Engineer: The target is an RNA polymerase sigma-70 domain-containing protein from Actinomycetota. Its site is a mostly helical surface, met by an 84-residue minibinder.

Target: MAKNRVERDEEDLVRLYLTDIGQYPLLTKDDEVRLAQEIEAGTEARTALEADQLADGSAITPTKKRELRRADRKGERAERTFVQSNLRLVVSIAKKYQASGLPLLDLIQEGNLGLMHAVEKI

Starting binder: MRFEIIAELVHNVRLGPYVRPGDPRQRLFRRIADDFLERIEREGIALTDDEEAEFLSVVADAVLNNRPEDVDPERVIDDFLRRL

Co-folded model of the target and the binder:
Amino acid sequence: MAKNRVERDEEDLVRLYLTDIGQYPLLTKDDEVRLAQEIEAGTEARTALEADQLADGSAITPTKKRELRRADRKGERAERTFVQSNLRLVVSIAKKYQASGLPLLDLIQEGNLGLMHAVEKI
Amino acid sequence: MRFEIIAELVHNVRLGPYVRPGDPRQRLFRRIADDFLERIEREGIALTDDEEAEFLSVVADAVLNNRPEDVDPERVIDDFLRRL
């Protein structure tokens, strides 16, 4: 049966997306623990930098400020890696809900929001 | 972490369209999911991603189709595990 134009365009976009995300490696359990720790440390560093003081209220030395900026960037990279490596899981789950009547791309977007919420709870 | 990701996706897809923030059905869904995770970890039960998603879909249906006070979290969990 021929698909309508909207369904065909969406399937093309999903296929391109699946090809793109298929290149990211799956995380091991050890990878997940490490990335979560880096994300948490990065969040703490960003908080200190934004407050311009350490958690105990003391001033940030120039050396410590450099360390905090480094930790913040490392946490940002860790978050991207965590998200990218779980995108395939999101798609696999979203496919299970196609019978709900929602377009697959919408289901993927909702799943990606759920992934981001899970990451934020780290 | 994978169970939590699946739970958030199911929450957003199944409950999100029908509930507002603060709806008791959202809290009930999350409570049953948390109770289930604690139960399977305590009992050493290993589930596939598909089985976890199936459980969470069952919870979403129960929460949407019943009053919150009529949903027994432990019975939902027990009934599902019995079918495994």

Analyst: Every structure and change in binding discussed here is a computed prediction, with nothing measured in a lab.

Engineer: In the binder's first helix, V10 rests against target Y97. True or false: V10D would boost affinity.

Analyst: False; predicted affinity goes down, and the candidate has no reliable placement. A charged group probably suits that aromatic ring less well than valine does. The starting design remains the parent.

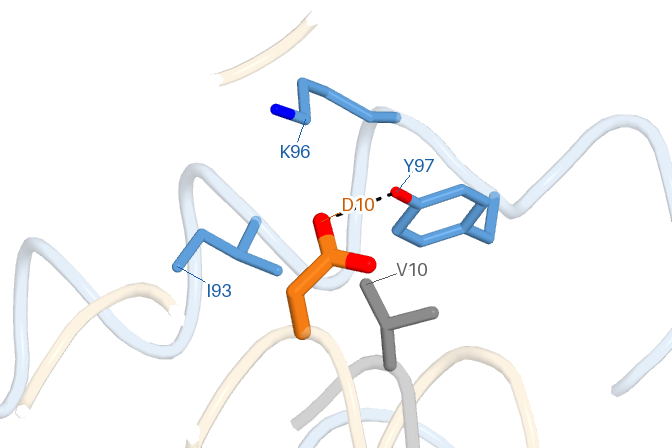
V10D near target I93, K96 and Y97, with the old side chain gray, the new one orange and target residues blue. Dashes in these pictures mark polar contacts in a single prediction; the discussion ignores those that don't recur across predictions.

Engineer: Binder N12 hydrogen-bonds to the backbone of target E110. Up, down, or flat after N12G?

Analyst: Flat, as modelled, so the parent stays. Glycine only grazes E110. Binder L9 gains target L115, while binder V10, V13 and D50 lose some packing. The hydrogen bond seems dispensable here.

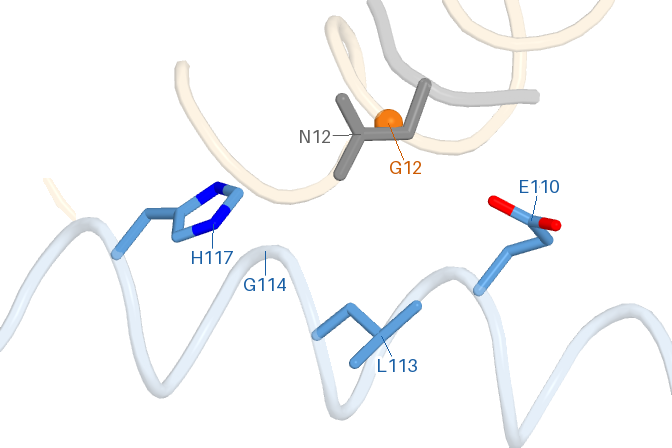
N12G beside target E110, L113, G114 and H117.

Engineer: Binder I5 sits against target F82, L89 and L115. Is binding preserved, improved, or reduced following I5S?

Analyst: Reduced, in the prediction, with no trustworthy bound arrangement. Small, polar serine probably cannot cover that hydrophobic patch. I5 stays.

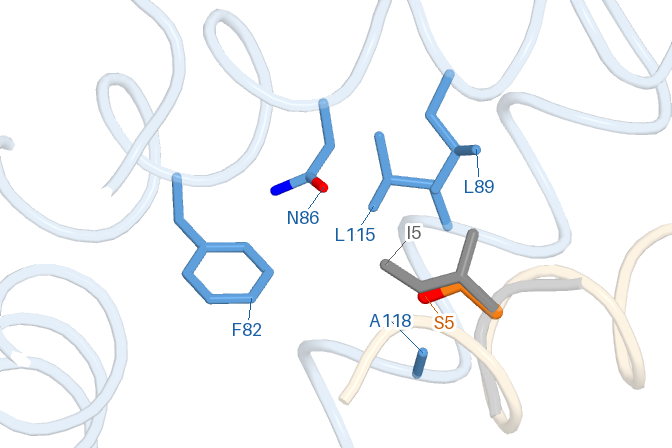
I5S laid onto the parent's pose, near target F82, L89 and L115.

Engineer: Next door, binder I6 touches target I93. Is I6L predicted to be the better binder?

Analyst: Yes, predicted better, and it becomes the parent. Leucine still touches I93. Binder I5 gains target V90 and I93, which binder L9 loses; binder E8 gains target H117, and binder M1 loses target I122. Leucine's different branching may let the helix settle more comfortably.

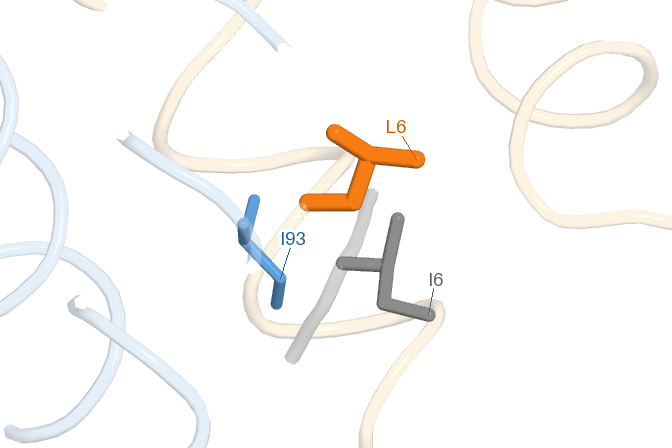
I6L beside target I93.

Engineer: Binder E8, in the first helix, lies against target G114 and H117 and hydrogen-bonds to the histidine. What would you expect from E8L?

Analyst: Expect much weaker binding. The candidate cannot be placed with confidence and is dropped. Leucine's side chain cannot hydrogen-bond, and this spot probably prefers a polar group.

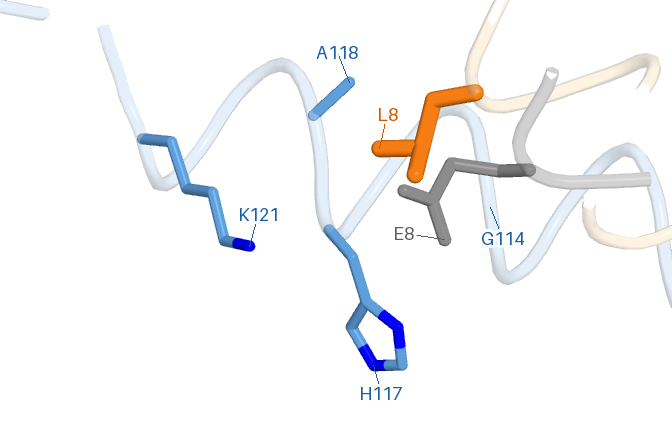
E8L near target G114, H117, A118 and K121.

Engineer: In the binder's third helix, D49 packs and forms a salt bridge with target K96, while A53 has no consistent contact. What would you anticipate from D49E/A53I?

Analyst: A large predicted improvement, making this the parent. I53 lies against target I93 and K96, while E49 only brushes target L89. The pose shifts: binder M1, I5 and L6 gain target I122, F82 and L89 respectively, while binder R2 and I5 leave L89, and I5 also leaves target V90. Added hydrophobic packing could explain the gain, but neither mutation is seen alone.

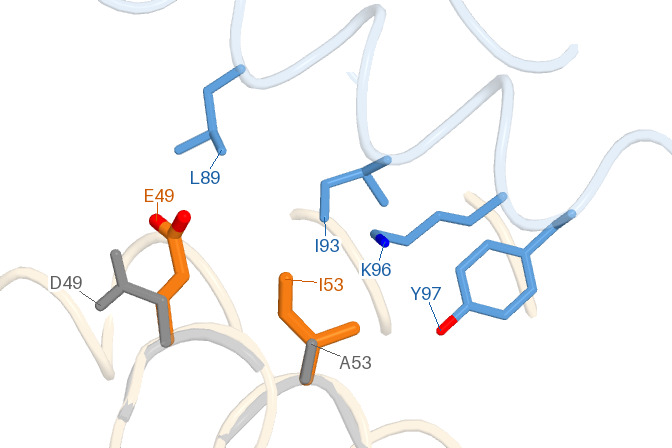
D49E/A53I with the old binder laid onto the new pose, near target L89, I93, K96 and Y97.

Engineer: Binder I5 now leans on target F82. True or false: I5W would boost affinity.

Analyst: False; predicted affinity falls sharply, and no dependable pose emerges. Tryptophan is probably too bulky for this space, so the parent stands.

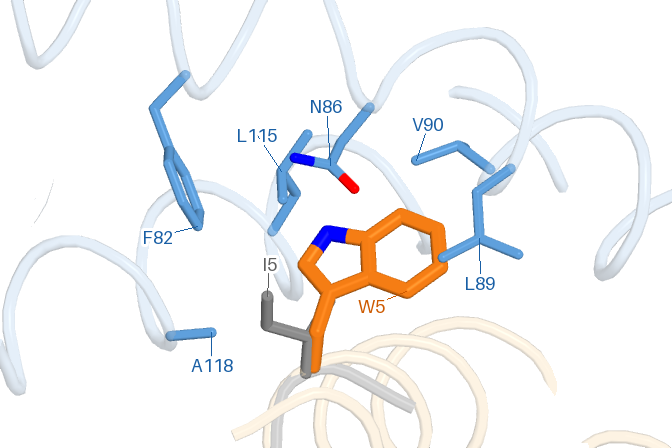
I5W laid onto the parent's pose, near target F82, L89 and L115.

Engineer: Binder V13, in the first helix, contacts target I93, Y97 and L107. Binder A46, in a loop, makes no lasting contact. Up, down, or flat after V13I/A46D?

Analyst: Flat, by prediction, and neither is kept. I13 retains those neighbors and adds target A94, E110 and G111, while D46 stays unengaged. The extra contacts bring no evident gain, though the mutations' effects cannot be separated.

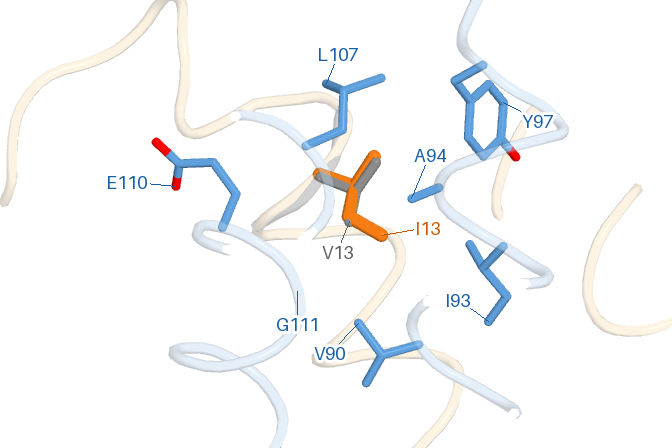
V13I among target I93, A94, Y97, L107, E110 and G111.

Engineer: Binder loop residue P17 touches target L102 and E110. Binder S57, in the third helix, packs and hydrogen-bonds with target Y97. Is binding preserved, improved, or reduced following P17Y/S57Y?

Analyst: Greatly reduced, as computed, with the placement uncertain. Either tyrosine might crowd the interface, or losing proline might loosen the loop. Both are dropped.

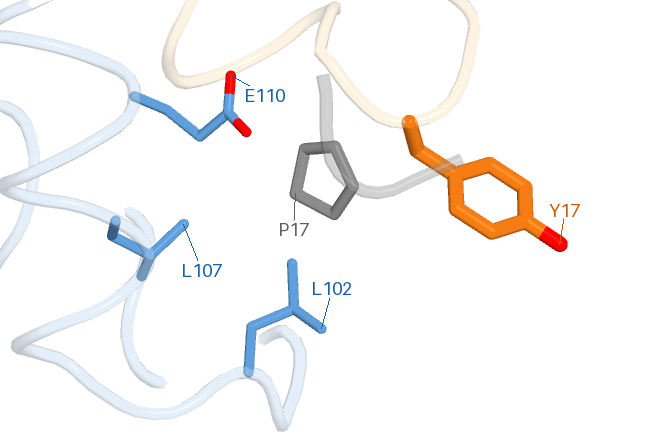
P17Y near target L102, L107 and E110.

Engineer: Binder I5 and L6 meet target F82 and L89 respectively. Is I5S/L6A predicted to be the better binder?

Analyst: No, predicted far worse, without a convincing complex. Shrinking both probably strips away hydrophobic packing, consistent with I5S alone. The parent stays.

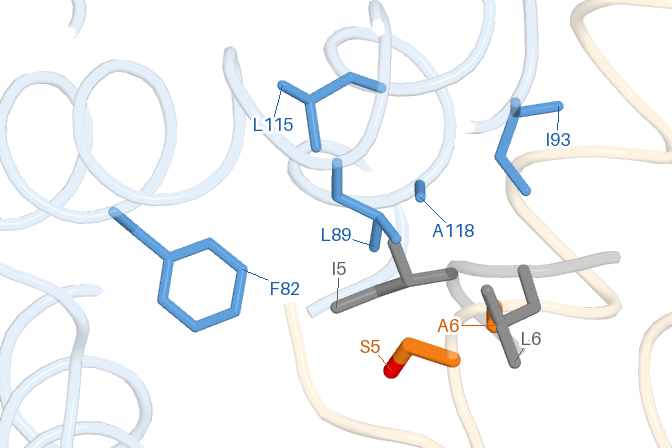
I5S/L6A laid onto the parent's pose, near target F82, L89 and I93.

Engineer: What would you expect from I5K, which puts a charge where the binder touches target F82?

Analyst: Expect much weaker binding, so I5 stays. The bound geometry is unresolved, but burying a charge among hydrophobic residues is probably costly.

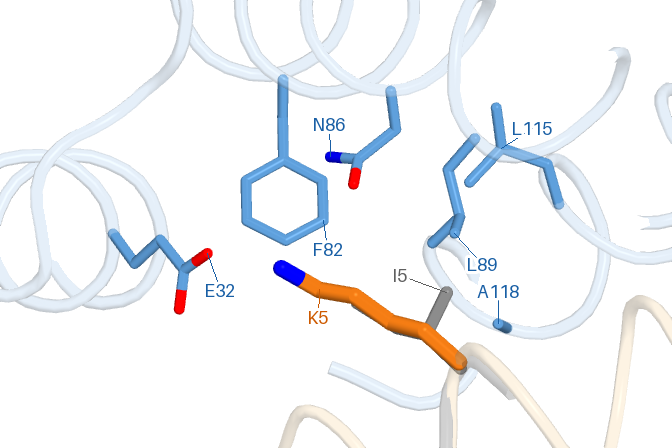
I5K laid onto the parent's pose, near target E32, F82, L89 and L115.

Engineer: Binder E8 now contacts target G114, H117 and A118, with a hydrogen bond to H117 and a salt bridge to target K121. What would you anticipate from E8R?

Analyst: A predicted decline, so E8 stays. Arginine keeps the packing but loses both polar interactions and puts a positive charge near K121, which likely explains the cost. Binder P17 also loses target E110, and binder R30 is no longer near K121.

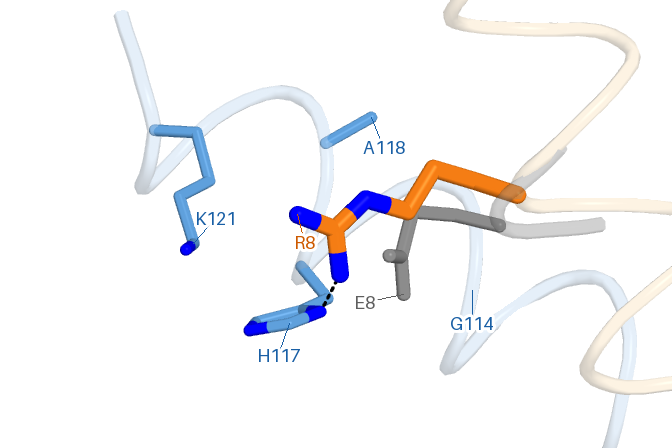
E8R beside target G114, H117, A118 and K121.

Engineer: Binder L9, in the first helix, nestles among target L89, V90, I93, G111 and L115. True or false: L9I would boost affinity.

Analyst: True, predicted affinity goes up, and this becomes the parent. Isoleucine keeps all but G111, and binder V13 loses target I93. Its shape may fit better, but the contacts do not explain the gain.

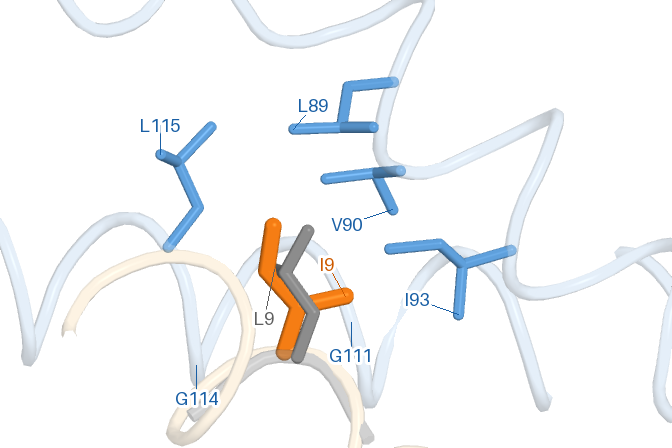
L9I among target L89, V90, I93, G111 and L115.

Engineer: Binder V13 still touches target Y97 and L107. Up, down, or flat after V13F?

Analyst: Far down, as modelled, with no credible docking, so V13 stays. The space apparently accepts isoleucine but may be too tight for a ring.

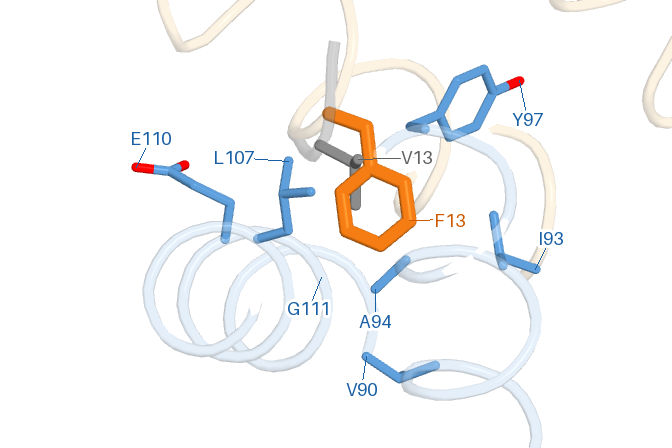
V13F near target I93, Y97 and L107.

Engineer: Binder E4, in the first helix, only skims target A118. Is binding preserved, improved, or reduced following E4S?

Analyst: Preserved, in the prediction, and the parent is unchanged. Serine skims A118 too, suggesting this position contributes little.

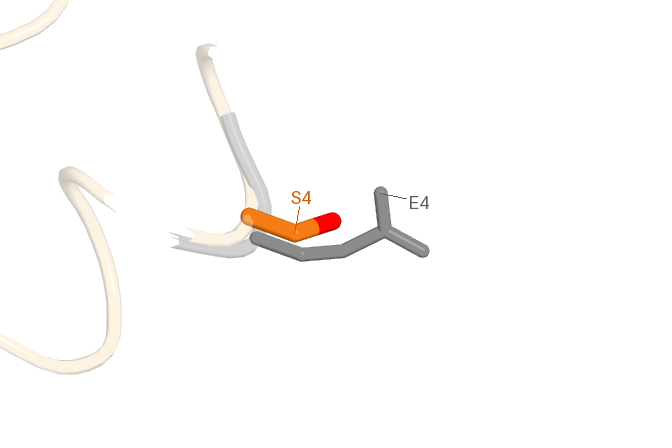
E4S, with no target residue close enough to be drawn.

Engineer: Binder I5 touches target F82, and binder I9 meets target L89, V90, I93 and L115. Is I5F/I9Y predicted to be the better binder?

Analyst: No, predicted far worse, with no settled placement, and neither is kept. The rings probably overfill the hydrophobic surface, though either could be responsible.

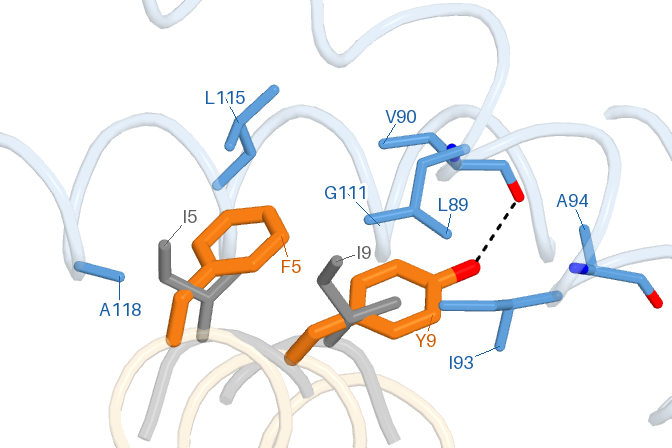
I5F/I9Y near target L89, V90, I93 and L115.

Engineer: Which candidate ranks best overall?

Analyst: The one carrying I6L/L9I/D49E/A53I, predicted to bind far better than the start, with a confidently modelled interface.

Its sequence: MRFEILAEIVHNVRLGPYVRPGDPRQRLFRRIADDFLERIEREGIALTEDEEIEFLSVVADAVLNNRPEDVDPERVIDDFLRRL

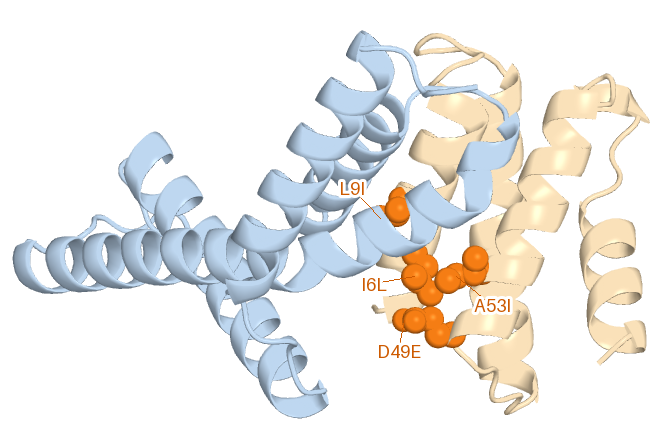
The whole final complex, with the target pale blue, the binder pale orange and side chains that differ from the start as orange spheres.

Engineer: What does this target want from a binder?

Analyst: The predictions favor medium-sized aliphatic side chains along the binder's first helix: I5 against target F82, L6 against L89, I9 among L89, V90, I93 and L115, and V13 against Y97 and L107. Beside that stripe, they favor binder E8, which hydrogen-bonds to target H117 and pairs with K121.

On the binder's third helix, they favor E49 and I53 together, with the isoleucine covering target I93 and K96. Binder positions 4 and 12 appear more forgiving.

They argue against aromatic bulk at binder positions 5 and 13, serine or lysine at 5, aspartate at 10, and leucine or arginine at 8. Tyrosines at 9, 17 and 57 are also suspect, though each appears only in a paired mutation.